Nanobody design against a TauD/TfdA-like domain-containing protein

The target is a TauD/TfdA-like domain-containing protein from Gammaproteobacteria, and the sequence used may be one domain of it.

Target sequence: MLFSAYTEESLSGIGHVVQDIEQVNKYTDGLRERISGLFKSAESRFGVSFSVPSGSYFQIEGPFGLVRANLVYANEGNGTFGRVVLRKHTLDEQGREAWPEIWAFRILKDGDILMGDNGPRLHNSGNTPDEHRNVATQPLVESIVLSAMKPR

The binder is a 122-residue nanobody (VHH), numbered sequentially along its chain, as is the target.

Starting design: QVQLQESGGGLVQAGGSLRLSCAASGNTDSIDVMGWYRQAPGKEREFVASIFINGFTFYADSVKGRFTISRDNAKNTVYLQMNSLKPEDTAVYYCAVIKFSSRWGGDLYLYWGQGTQVTVSS

Predicted complex (target, then binder):
């Protein structure tokens, strides 16, 4: 998805943000496809289903319950990145729905993945074949499942 | 700060069995996932199997039914029982560990072992 806000002078200050988002977006669909593929190849072992509801990056459901992932964009001093926020469906004391954040990972503008906000970097570039990309995605899938299962 | 040492590799005839072990040492509190990857010459490293601290497991389709992963949480050791071995199972097998810094989440760490060679002759 592109942000499209254009006047000749107003764009100079926001151009880096839009450009960074466009770079991140080059990698988002491919990463989701690989995550989906890893869940499909191991689906029966987890009892976990994978889907892509409208408005979400993905969703998983399993013995741990329902977890929804949403892609947002954030900026820090070194630029704009995608942050995939995982939220788990739960009920509060009054039986009302709540969606606390349980974990997150980042999609960087060079295509690499940061597991958590400060965790290991995984190489996930889509522009040049990287024979390690599929191996890097398996630990991400395991970390997603682990975060869904962690005790309170 | 986590060190991983694989053992149990070797040469075996097709149809045979091997059992791999990987012991974790150092800062081993709260090791959440332990697993095995493999890499044949000239190929990318691929996932084999993993096991969560609560006993949940992942297997690659190529090894399902032939390989069994298990762990001893008290010893921080993961095992891979490999049965009905085929020449295409020939690879260096690497142990991997995923650990969060706390039970509430926090920083995530990924550690790799040095590998152990498995050779399956036809």
């Amino acid at each position: 998805m592109l942000f499209s806000a254009y006047t000749e002078e107003s764009l100079s200050g926001i151009g880096h943000v839009v450009q960074d988002i466009e770079q991140v977006n080059k990698y988002t669909d491919g990463l989701r496809e690989r995550i989906s593929g890893l869940f499909k190849s191991a689906e029966s072992r987890f009892g976990v289903s994978f889907s892509v509801p409208s408005g979400s990056y993905f969703q998983i459901e399993g013995p741990f319950g329902l977890v929804r992932a949403n892609l947002v964009y954030a900026n820090e001093g070194n630029g704009t990145f995608g942050r995939v926020v995982l939220r788990k469906h739960t009920l509060d004391e009054q039986g009302r729905e709540a969606w606390p954040e349980i974990w997150a990972f980042r999609i960087l503008k060079d295509g690499d993945i940061l597991m958590g906000d400060n965790g290991p970097r995984l190489h996930n570039s889509g522009n040049t074949p990287d024979e390690h990309r599929n191996v890097a995605t398996q630990p991400l899938v395991e970390s997603i499942v682990l975060s869904a299962m962690k005790p309170r | 700060q986590v060190q991983l040492q694989e053992s149990g590799g070797g040469l075996v005839q097709a149809g045979g069995s091997l059992r791999l072990s990987c012991a974790a040492s150092g800062n081993t509190d709260s090791i959440d996932v332990m697993g095995w990857y493999r890499q044949a010459p000239g190929k990318e490293r691929e996932f084999v199997a993993s096991i969560f601290i609560n006993g949940f497991t992942f297997y690659a389709d190529s090894v399902k039914g032939r390989f069994t992963i298990s762990r001893d949480n008290a010893k921080n050791t993961v095992y891979l029982q490999m049965n009905s071995l085929k020449p295409e199972d020939t690879a260096v097998y690497y142990c991997a560990v995923i650990k969060f810094s706390s039970r509430w989440g926090g920083d995530l760490y990924l550690y790799w072992g040095q590998g152990t060679q498995v050779t399956v002759s036809s």

The site centres on a target helix that includes V135 to M149, followed by a loop at K150 to R152. Target A42 to F46 lie on one flank, and the strand residues W103, M115 and P120 on the other. At the start, the nanobody's CDR2 and framework cover the helix and the first flank, while CDR3 reaches the strands.

All structures and effects here are computed, not measured, with each effect taken from a comparison of predicted interface scores. Each mutant is made from the working design, the best so far, and compared with it.

1. R103E reverses a charge in CDR3, where the binder's arginine only grazes target K150 and P151. Predicted binding is essentially unchanged, and the working design stays as it is. The glutamate makes no stable contact, so an acid near K150 evidently does not guarantee a salt bridge.

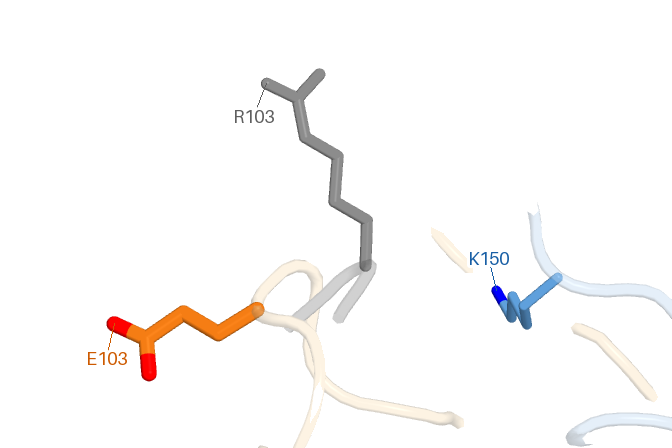
R103E beside target K150, with the old side chain in gray, the new one in orange and the target in blue. The close-ups each come from a single predicted structure, whose polar contacts are dashed; the text follows the consensus of the predictions, so the two can differ.

2. F58L replaces a CDR2 ring that rests on target A42, V141 and E142. The mutant scores far below the working design and is dropped. No reliable pose is found. Leucine is hydrophobic too, but probably lacks the broad face needed to span the helix and the neighbouring loop.

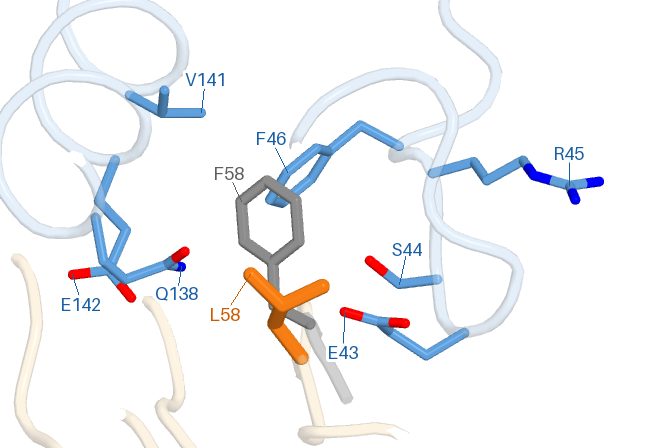
F58L among target E43 to F46, Q138, V141 and E142.

3. W104G removes a CDR3 tryptophan that lightly brushes target P151 and R152. Predicted binding stays about level, so the replacement is not adopted. Glycine has no lasting contact. Binder V33 and F56 pick up target E142 and S44 respectively, while binder Y59 leaves target R45 and binder F100 leaves target W103. These shifts may simply cancel.

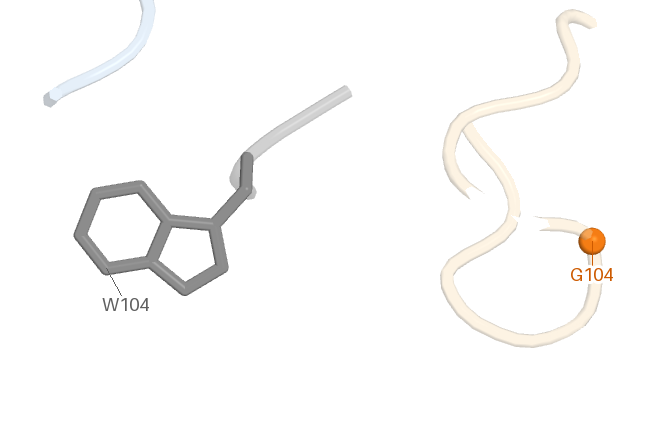
W104G, with the old binder laid onto the new pose and no target residue near enough to draw.

4. N54Y puts an aromatic ring in CDR2, where asparagine has only a glancing contact with target M149. Predicted binding is reduced, and N54 stays. The mutant's pose is too uncertain to interpret, though the position may be poorly suited to a larger, less polar side chain.

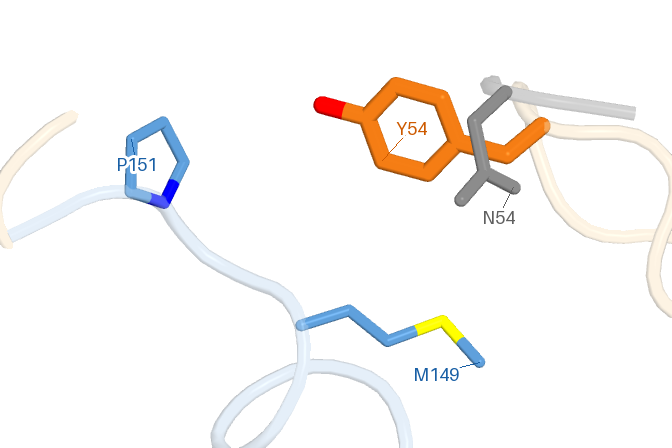
N54Y near target M149 and P151.

5. S102Q lengthens a CDR3 serine that just reaches target K150. This mutant scores below the working design and is set aside. Glutamine finds no steady partner. In CDR2, N54 takes over target M149 from F56, and Y59 loses target R45. A long, flexible side chain may sit badly here and nudge the whole binder.

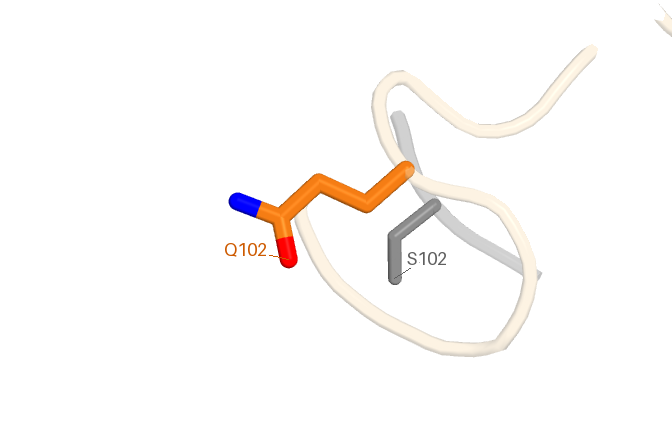
S102Q, with no target residue close enough to draw.

6. D107P exchanges a CDR3 aspartate, in marginal contact with target N118, for proline. The result is reduced predicted binding, and D107 is retained. Proline makes no stable contact. Binder V33 gains target E142, but binder F100 and L110 lose target W103 and P120 respectively. Proline restricts the backbone, which probably draws the loop away from the strands.

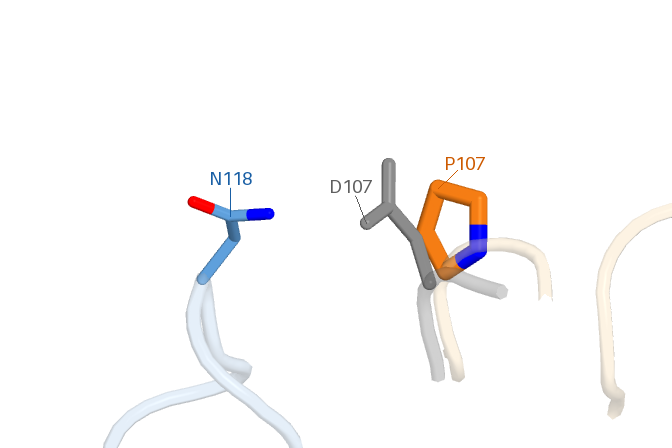
D107P next to target N118.

7. F100L replaces the CDR3 phenylalanine lying against target W103, L146 and K150. Predicted binding is sharply reduced, so F100 remains. The complex has no dependable pose. The ring links strand, helix and loop, and leucine is likely too small and the wrong shape to do so.

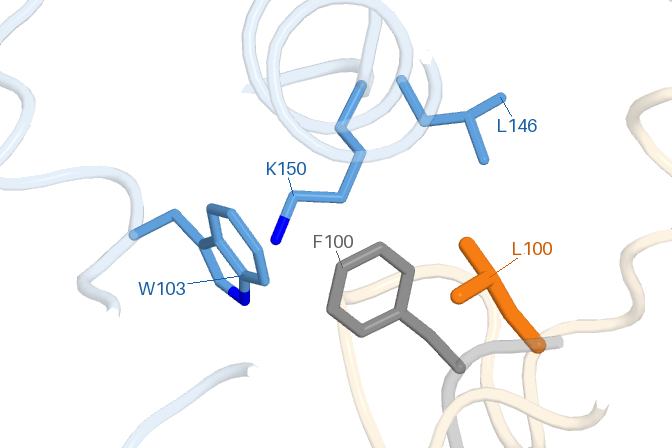
F100L with target W103, L146 and K150.

8. N54M tries a flexible hydrophobic side chain in place of the asparagine that skims target M149. It scores far below the working design and is discarded. Again there is no trustworthy pose to explain the loss. Both replacements here suggest that this part of CDR2 prefers a small polar residue, although size alone cannot explain why methionine fares worse than tyrosine.

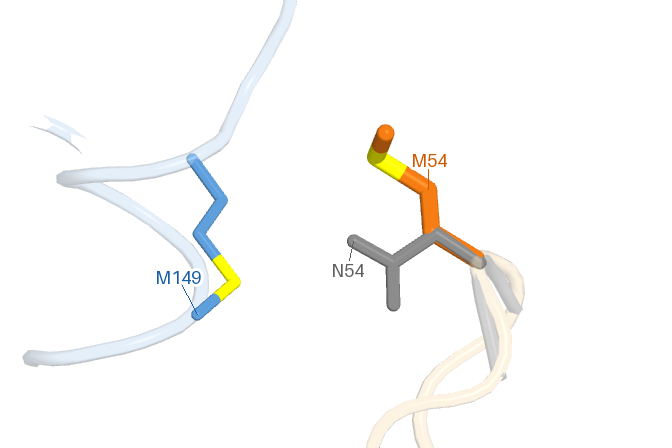
N54M near target M149, with the mutant laid onto the earlier design's pose.

9. L108V shortens a CDR3 leucine that sits on target W103, M115 and P120. Predicted binding is improved, and this mutant becomes the working design. Valine itself keeps only target W103. However, binder V33 and I98 now meet target E142, and the backbone of binder W104 hydrogen-bonds to target R152. The smaller side chain seems to let the rest of the binder settle closer.

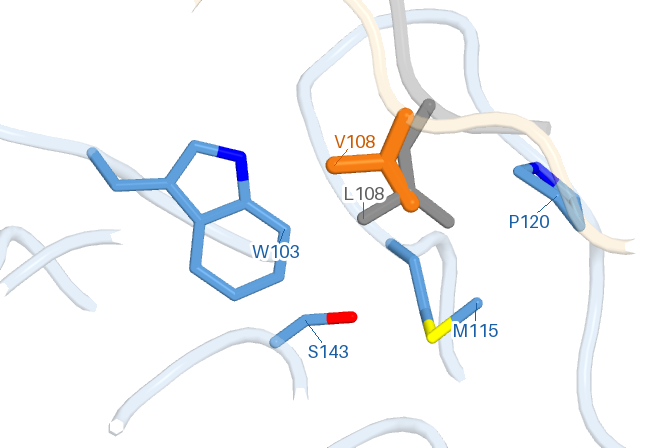
L108V with target W103, M115, P120 and S143.

10. F100Y adds a hydroxyl to the ring that now contacts target W103, L146, S147 and K150. The mutant scores below the working design and is not kept. Tyrosine hydrogen-bonds to the backbone of target S143 and holds L146 and K150, but loses W103 and S147. Accommodating the hydroxyl probably shifts the ring, at a cost the new bond does not repay.

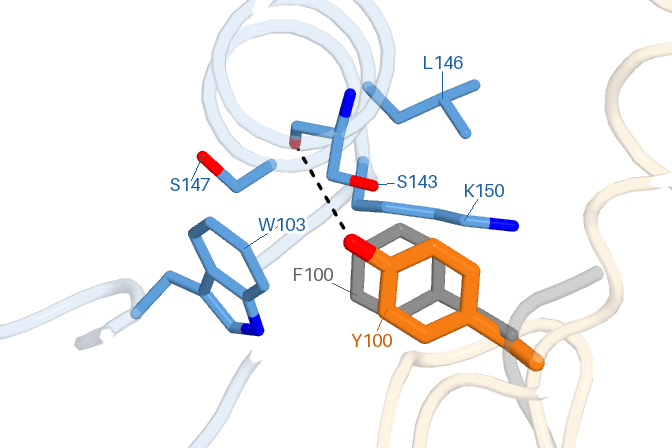
F100Y with target W103, S143, L146, S147 and K150.

11. F56I replaces a CDR2 ring that leans on target F46 and M149. Predicted binding is about the same, and the working design keeps F56. Isoleucine holds target F46 but not M149. Binder F100 gains target S143, while binder K64 loses a hydrogen bond to the backbone of target S41. A branched hydrophobic side chain appears sufficient here.

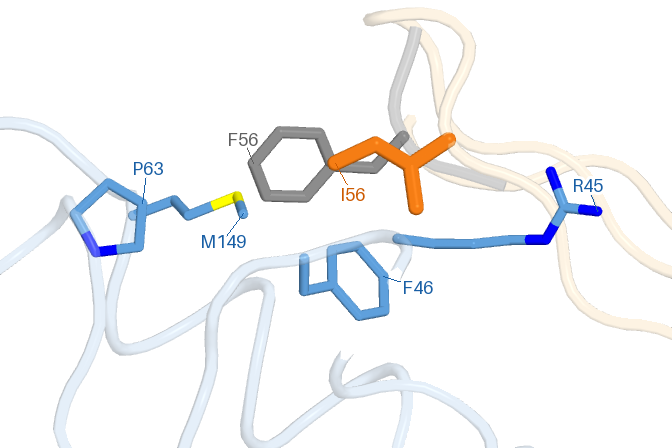
F56I with target R45, F46, P63 and M149.

12. W104G is tried again, now alongside V108, where the tryptophan lies against target P151 and its backbone hydrogen-bonds to R152. This time the mutant scores above the working design and succeeds it. Glycine has no steady contact of its own. Binder F100 gains target S143, binder V108 regains target M115, and the backbone of binder G106 hydrogen-bonds to target W103. A more flexible CDR3 may fit the strands better. Since the same replacement was neutral with L108, its effect appears to depend on its neighbours.

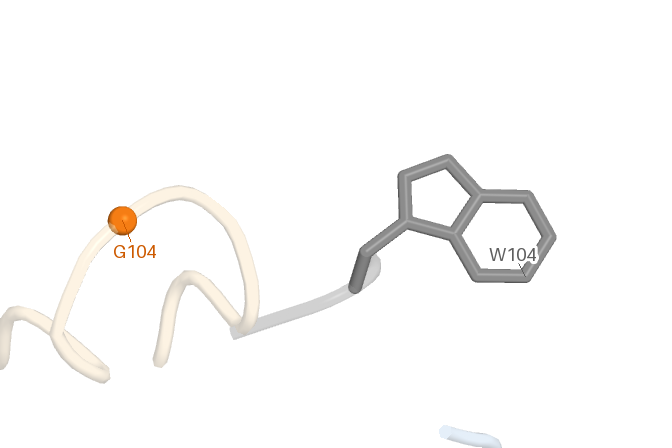
W104G in the V108 design, with the old binder laid onto the new pose and no target residue within drawing range.

13. Y109N changes a CDR3 tyrosine that has no stable contact with the target. Predicted binding is reduced, and Y109 is left in place. Asparagine makes no contact either, so the interface does not explain the result. The ring may help support the loop's own shape.

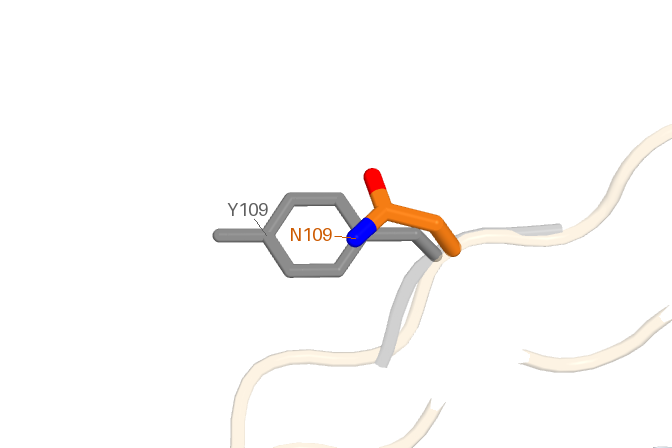
Y109N, with no target residue near enough to show.

14. V108I adds one carbon to the valine now resting on target W103, M115 and P120. It scores below the working design, so valine stays. Isoleucine touches target W103 and S143 instead. Binder F56 gains target V48, but binder F100 loses target W103, S143 and S147. Like the original leucine, isoleucine is probably too bulky for CDR3 to sit at its best.

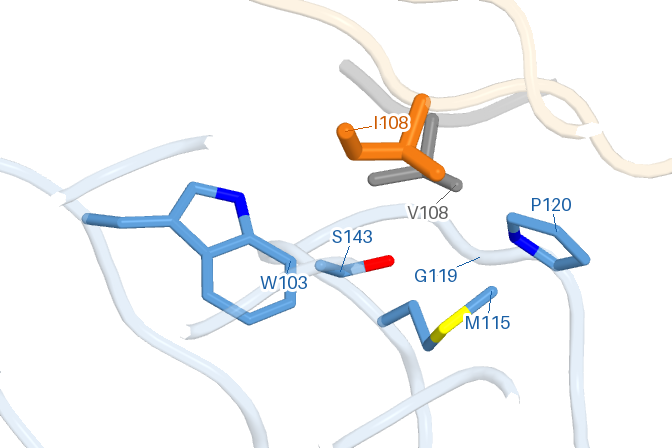
V108I with target W103, M115, G119, P120 and S143.

15. S102T adds a methyl group to the serine, which at this stage only grazes target P151. Predicted binding is improved, and the replacement is carried forward. Threonine packs against target K150, and the backbone of binder F100 gains a hydrogen bond to that lysine. Unlike glutamine, a short branched side chain may add contact while steadying the loop.

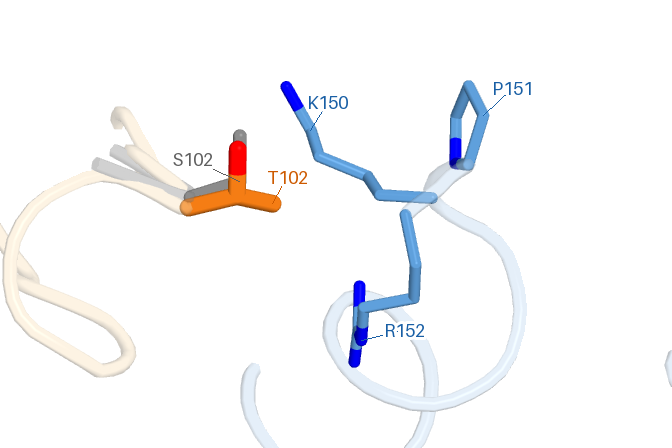
S102T with target K150, P151 and R152.

The best design overall is S102T/W104G/L108V. It scores far above the starting design, and its interface is predicted with confidence.

Final design: QVQLQESGGGLVQAGGSLRLSCAASGNTDSIDVMGWYRQAPGKEREFVASIFINGFTFYADSVKGRFTISRDNAKNTVYLQMNSLKPEDTAVYYCAVIKFSTRGGGDVYLYWGQGTQVTVSS

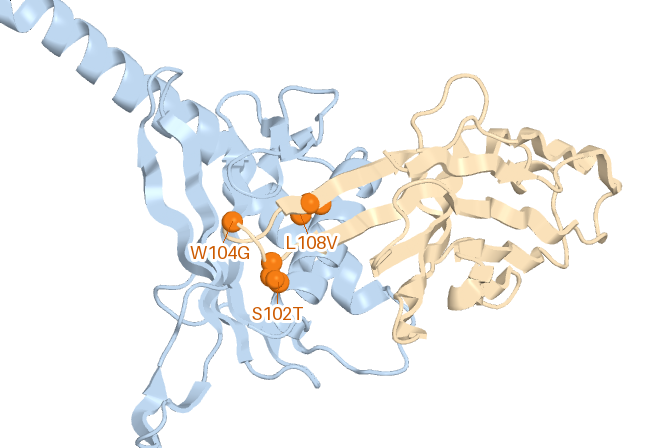
The final complex, with the target in pale blue, the binder in pale orange and the side chains changed from the start as orange spheres.

The predictions favor a binder that covers the target helix with aromatic rings and meets the strands with a compact CDR3. Binder F58, on target A42 and V141, and binder F100, between target W103, L146 and K150, appear to carry the interface and do best as phenylalanine. Binder position 56 accepts either phenylalanine or isoleucine against target F46. Binder Y37, F47 and F52 also cover the helix, binder S50 hydrogen-bonds to target E142, and binder D32 forms a salt bridge with target K150, though none of these was varied.

In CDR3, the predictions favor valine at 108 against the target strands, glycine at 104 once that valine is present, and threonine at 102 against target K150. They disfavor leucine at binder 58 or 100, tyrosine at 100, larger hydrophobic residues at 54 or 108, glutamine at 102, proline at 107 and asparagine at 109. Several of these positions have little or no contact with the target, so a sparse contact does not make a residue safe to replace.